Researcher: The target is an XRE family transcriptional regulator from Enterobacterales.

Target sequence: MDGHTSPARFLAYLLTEHDISVTQLCDRCGLDSDIARAFLAGRLPVTQTLAEQLGTVFHTPGFWLTRQALWMRTESDADAPAGGDGTPPC

Starting minibinder: SSMYKLMKALDKVYRALLKGDVSKKELAELRKKLVNTVKSVLKSKKSSPVDKRFAREILKIVNENPFGSEKMLEKLVDLMSKYMPPSQ

A model of the two together, with the target as the first chain:
């Protein structure tokens, strides 16, 4: 996966690649399923707590926090938040 | 394991840089610790070929980019994304 994938889309990719359900992820790292679904839908950022939880299953907490920071910088550098092109519209 | 050591070393770099306020001396120390871990993995007979490839690629990125730069971080994150995450 290239570095332009959002943290949410990257988590979805990892779950598919490793055959891990959202329920299994939540059970393994103590994550609330409502929070997991909100994160995967792109409605929540990687917080410190979420990074620690995800880092117990995939990679490390610092990885998730850094991926979030780089993703946010990419959006900021685009400086065109309205109608972002290059991503699929809903 | 050697993969876990590399992942842990990268995590320390990520966390330190995310906090900000990292002095030049602290950057040099972080780099030194990461490079030492990489070299240890490369010399160890316990390291798998995958471990050694990951270590070589880390060293390449660290040598080709200013340490702590966003470009370095982008490349390290992309590299780390390709390797198996540590699991319990």
């Amino acid at each position: 996966m290239d570095g332009h994938t959002s943290p949410a889309r990257f988590l979805a990719y990892l779950l598919t690649e490793h055959d891990i359900s959202v329920t299994q992820l939540c059970d393994r790292c103590g994550l609330d399923s409502d929070i997991a679904r909100a994160f995967l839908a792109g409605r929540l950022p990687v917080t410190q707590t979420l990074a620690e939880q995800l880092g117990t299953v995939f990679h490390t907490p610092g990885f998730w926090l850094t991926r979030q920071a780089l993703w946010m910088r990419t959006e900021s550098d685009a400086d065109a938040p309205a109608g972002g092109d290059g991503t699929p519209p809903c | 394991s050697s993969m876990y050591k590399l992942m842990k070393a990268l995590d320390k770099v990520y966390r330190a840089l995310l906090k900000g306020d990292v002095s030049k001396k602290e950057l040099a120390e972080l780099r030194k610790k990461l490079v030492n871990t990489v070299k240890s993995v490369l010399k160890s007979k316990k390291s798998s070929p995958v471990d050694k490839r990951f270590a070589r690629e880390i060293l390449k990125i660290v040598n080709e980019n200013p340490f702590g730069s966003e470009k370095m971080l982008e490349k390290l994150v992309d590299l780390m994304s390709k390797y198996m995450p540590p699991s319990q």

Modeller: All structures and binding effects here come from computation, not from experiment.

Researcher: What does L73K/E74P do to the binder?

Modeller: It is predicted to impair binding severely, so the start remains the running best. In binder helix 4, L73 rests against target T66 and E74 against target L70. The variant has no reliable pose. Proline may disrupt the helix, and lysine brings charge to a packing site, but their effects can't be separated.

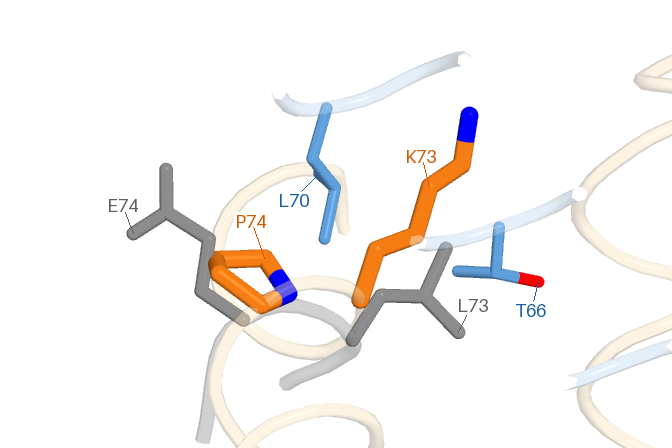
L73K/E74P laid onto the earlier pose near target T66 and L70, with old side chains gray, new ones orange and target residues blue. Dashes in these pictures mark polar contacts in a single prediction; some don't hold up in repeat predictions, and the text doesn't count them.

Researcher: What about V77I?

Modeller: The swap is predicted to be tolerated, without gain, and isn't kept. Like valine, isoleucine at this helix 4 position meets target F63, T66, R67 and L70, suggesting room for its extra carbon. Elsewhere, binder R15 loses its salt bridge to target E52.

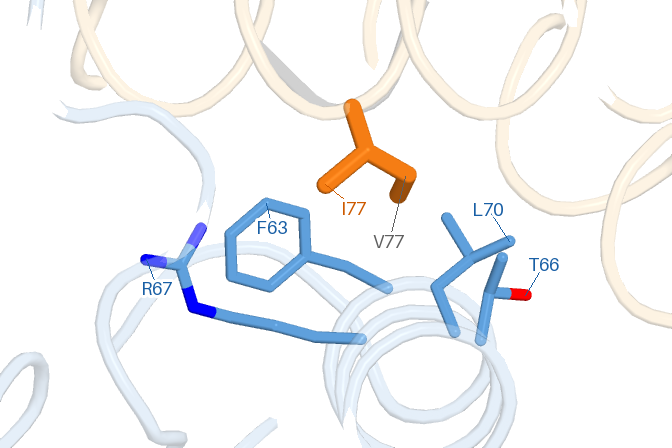
V77I among target F63, T66, R67 and L70.

Researcher: And Y4R/K8D, in helix 1?

Modeller: This pair is predicted to improve binding and becomes the running best. Neither old residue steadily contacts the target, nor does R4 in this design, and D8 only grazes target T60. The contacts don't explain the gain.

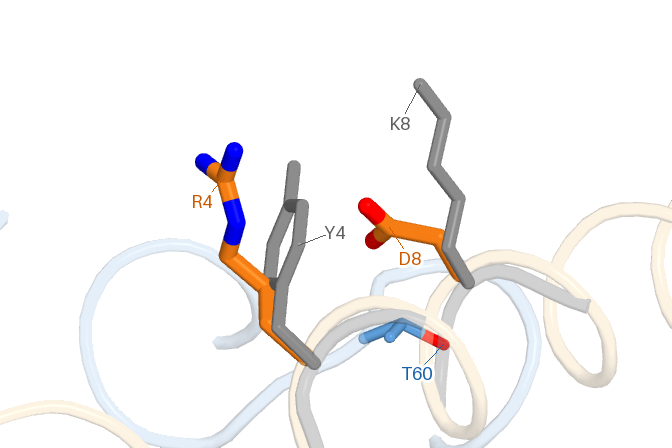
Y4R/K8D with target T60.

Researcher: How does L18M/M84F fare?

Modeller: It is predicted to be harmless but no better, so neither swap stays. In helix 1, M18 keeps leucine's contacts with target L65 and T66 and adds A69. In the binder's tail, M84 lies against target F10, L14, F58, H59 and F63, whereas the rigid F84 meets target H18 instead. A gain and a loss may cancel.

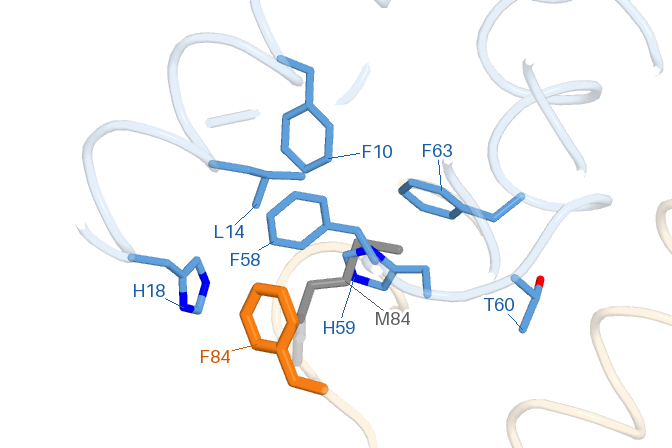
M84F with target F10, L14, H18, F58, H59 and F63.

Researcher: What happens with Y14E/E70D?

Modeller: This design is predicted to destabilize the complex and is dropped. Binder Y14, in helix 1, covers target G62, F63 and T66. Glutamate packs only against G62, though it hydrogen-bonds to the F63 backbone. In helix 4, D70 keeps the salt bridge to target R73 but loses target L70, and binder M80 leaves target T60. Losing the aromatic ring is a plausible cause, though it isn't isolated.

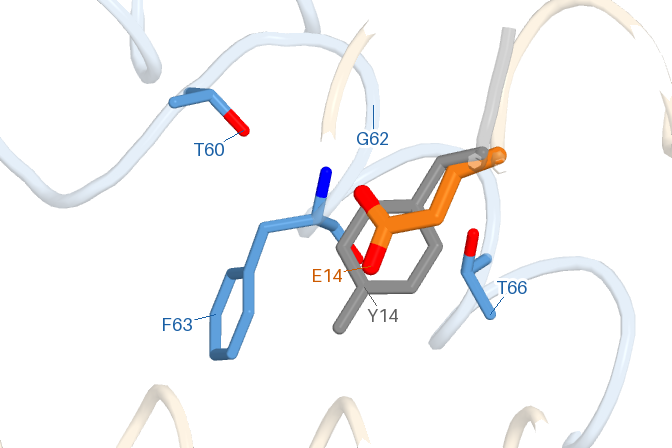
Y14E beside target T60, G62, F63 and T66.

Researcher: And S47A/M80H?

Modeller: Together they are predicted to stabilize the complex, and both carry forward. Binder loop position 47 has no steady target contact either way. In helix 4, H80 retains methionine's packing against target T60 and F63 and adds a hydrogen bond to the target's H59 backbone, while binder M7 gains contact with H59. That bond may explain the gain, but the swaps come together.

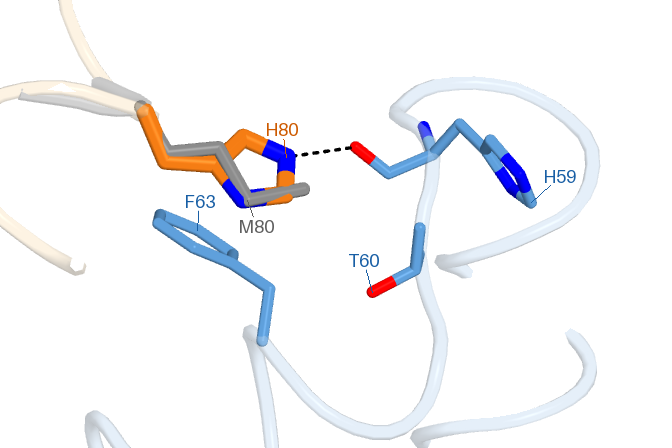
M80H beside target H59, T60 and F63.

Researcher: What does M7P do?

Modeller: It is predicted to be advantageous and joins the running best. Methionine in helix 1 leans on target H59, while proline only brushes H59 and T60. Binder D78 gains a hydrogen bond to the target's G3 backbone, and binder P86 meets target F58. However, binder D8 loses its bond to H59, and binder H80 its contact with T60. Proline may act indirectly, by changing how the binder sits.

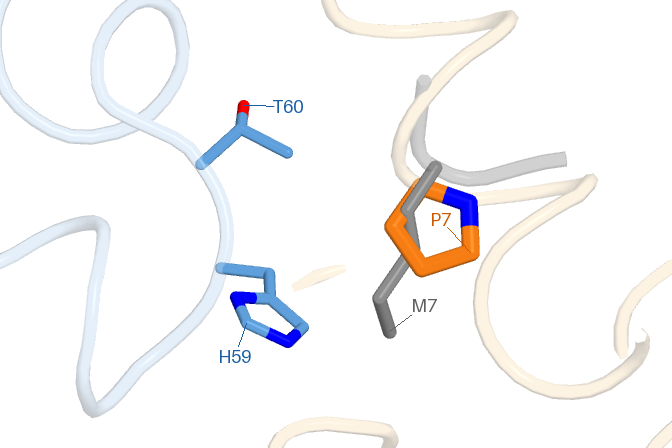
M7P near target H59 and T60.

Researcher: How about S87K, in the tail?

Modeller: That is predicted to be harmful, so serine stays. S87 packs against target V57, and their backbones share a hydrogen bond. Lysine holds no steady contact, and binder M84 loses target F10. A long, charged side chain probably keeps the tail from lying close.

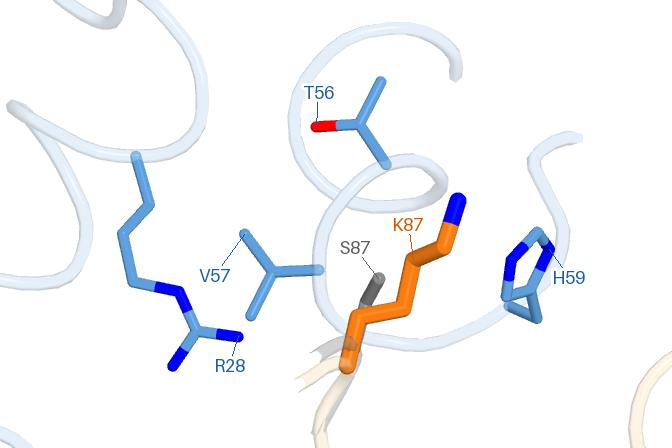
S87K with target R28, T56, V57 and H59.

Researcher: And D78T, in helix 4?

Modeller: It is predicted to be tolerated, leaving the running best unchanged. Threonine gives up aspartate's hydrogen bond to the target's G3 backbone. Binder D8 regains its bond to target H59, and binder M84 trades target L14 for W64.

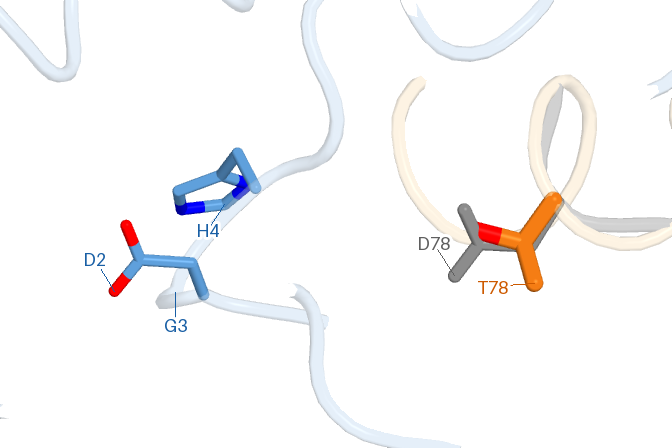
D78T near target D2, G3 and H4.

Researcher: What about D78S?

Modeller: Serine is predicted to be harmless too, and isn't adopted. It merely skims target G3, while binder D8 bonds to target H59, and binder E70 and S81 gain packing against target R73 and F63, respectively. Both swaps suggest that the G3 bond is dispensable or easily offset.

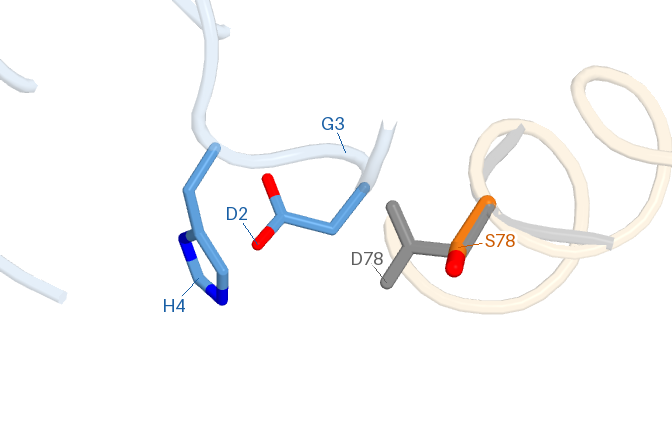
D78S near target D2, G3 and H4.

Researcher: What does R4K change?

Modeller: It is predicted to leave binding about the same, so arginine stays. In the running best, binder R4 both touches and hydrogen-bonds to target H59. Lysine keeps just the packing, and binder M84 gains target W64. A long, positive side chain may suffice here.

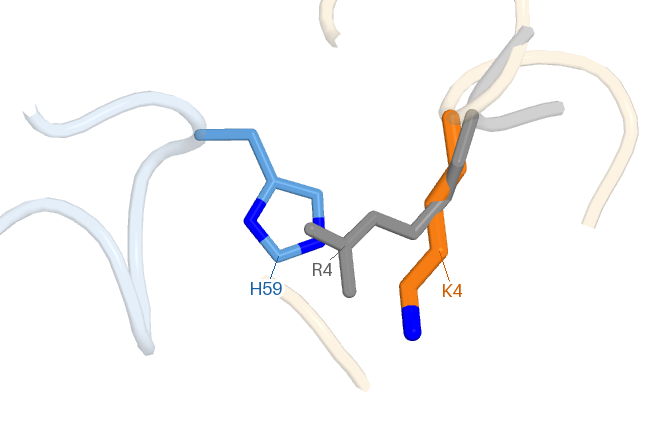
R4K beside target H59.

Researcher: And L18F/V77Q?

Modeller: The pair is predicted to be very damaging and is discarded. Binder L18 normally meets target L65 and T66, and binder V77 nestles among target F63, T66, R67 and L70, but the variant can't be placed with confidence. Burying a polar amide at 77 could be costly, as could crowding from a ring at 18.

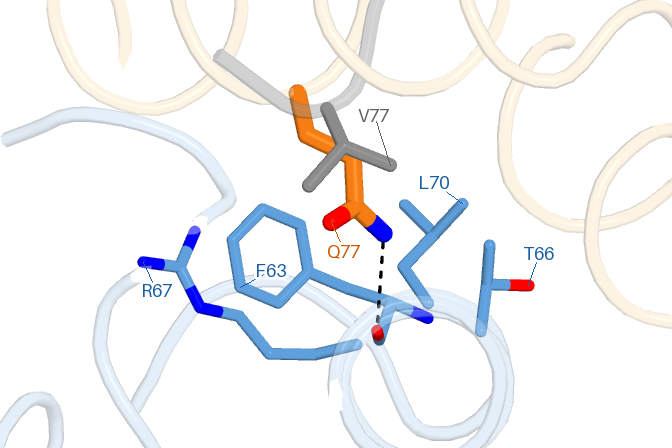
V77Q with target F63, T66, R67 and L70.

Researcher: How does S81G fare?

Modeller: It is predicted to impair binding and isn't kept. Serine in helix 4 touches target F10 and hydrogen-bonds to target R67, whereas glycine hardly reaches F10 and F63. Binder M84 also loses F10, and both it and binder P86 lose interactions with target H18. Removing the hydroxyl and loosening the helix may unsettle the tail.

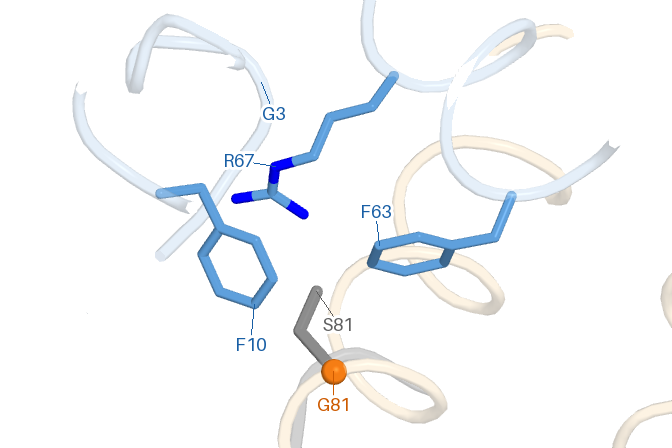
S81G with target G3, F10, F63 and R67.

Researcher: What about P85I?

Modeller: This tail swap is predicted to be helpful and enters the running best. Proline only grazes target H18, V57 and F58, while isoleucine settles against H18, plausibly giving that ring more nonpolar surface to lie on. Binder S81 gains target F63, although binder L18 loses target T66 and the binder's M84 backbone loses its bond to H18.

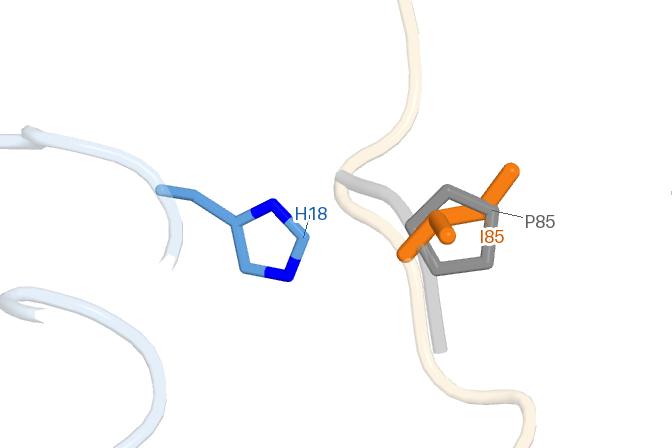
P85I beside target H18.

Researcher: And V77Y?

Modeller: Tyrosine is predicted to destabilize the complex greatly, so valine stays. It keeps valine's contacts with target F63, T66, R67 and L70 and hydrogen-bonds to R67. But binder S81 loses its own bond to R67, and binder M84 loses target H59. The bulky ring may displace its neighbors.

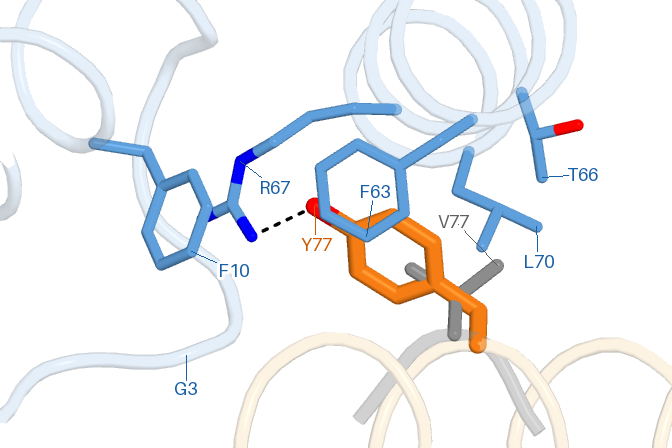
V77Y among target F10, F63, T66, R67 and L70.

Researcher: What happens with V77L?

Modeller: It is predicted to impair binding sharply and is dropped. Leucine keeps target F63, T66 and R67 but loses L70. Binder E74 loses L70 too, and binder R4 leaves target H59. Since the equally large isoleucine is tolerated, shape seems to matter: valine and isoleucine branch next to the backbone, leucine farther out.

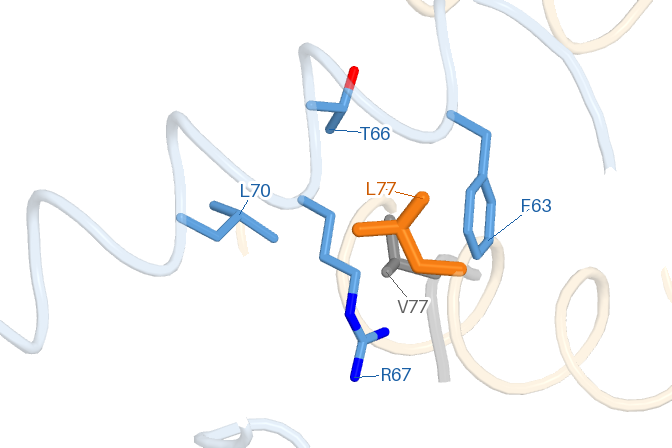
V77L among target F63, T66, R67 and L70.

Researcher: And H80I?

Modeller: It is predicted to be highly damaging, so histidine stays. Both residues touch target F63, but histidine's bond to the target's H59 backbone gives way to one from isoleucine's own backbone to H59. Binder R4 and M84 both lose H59. Isoleucine's branched, nonpolar side chain may disturb the arrangement around that residue.

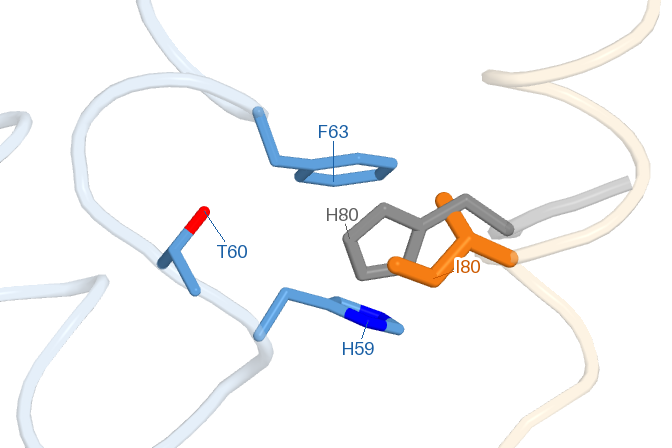
H80I beside target H59, T60 and F63.

Researcher: Which design is best overall?

Modeller: The one carrying Y4R/M7P/K8D/S47A/M80H/P85I, a combination predicted to improve binding greatly over the start, with a confidently modelled interface.

Final sequence: SSMRKLPDALDKVYRALLKGDVSKKELAELRKKLVNTVKSVLKSKKASPVDKRFAREILKIVNENPFGSEKMLEKLVDLHSKYMIPSQ

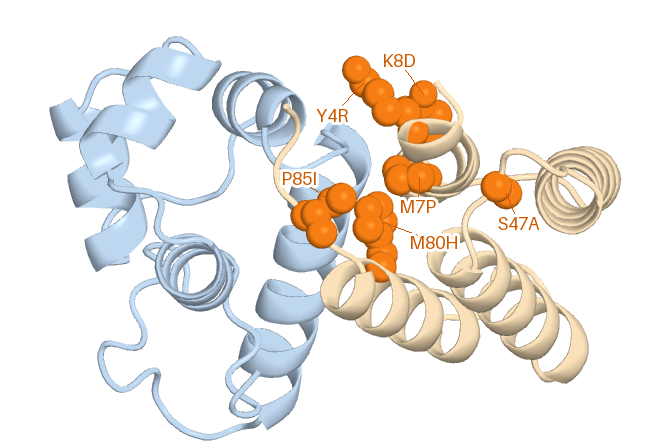
The final complex, with the target pale blue, the binder pale orange and side chains that differ from the start as orange spheres.

Researcher: What does this target want from a binder?

Modeller: The predictions favor close packing around target F63 and T66, edged by hydrogen bonds. In binder helix 4, that means valine or isoleucine at 77, histidine at 80 for the target's H59 backbone, and serine at 81 for target R67. In the tail, they favor isoleucine at 85 against target H18 and serine at 87 beside target V57.

In helix 1, they favor proline at 7 and probably an aromatic residue at 14, with arginine or lysine at 4. Binder D11 bonds to target T60 and G62, and binder R15 and E70 form salt bridges with target E52 and R73, though no design isolates their value. Binder position 78 is forgiving.

The predictions disfavor leucine or tyrosine at 77, isoleucine at 80, glycine at 81 and lysine at 87, along with the pairs L73K/E74P, Y14E/E70D and L18F/V77Q.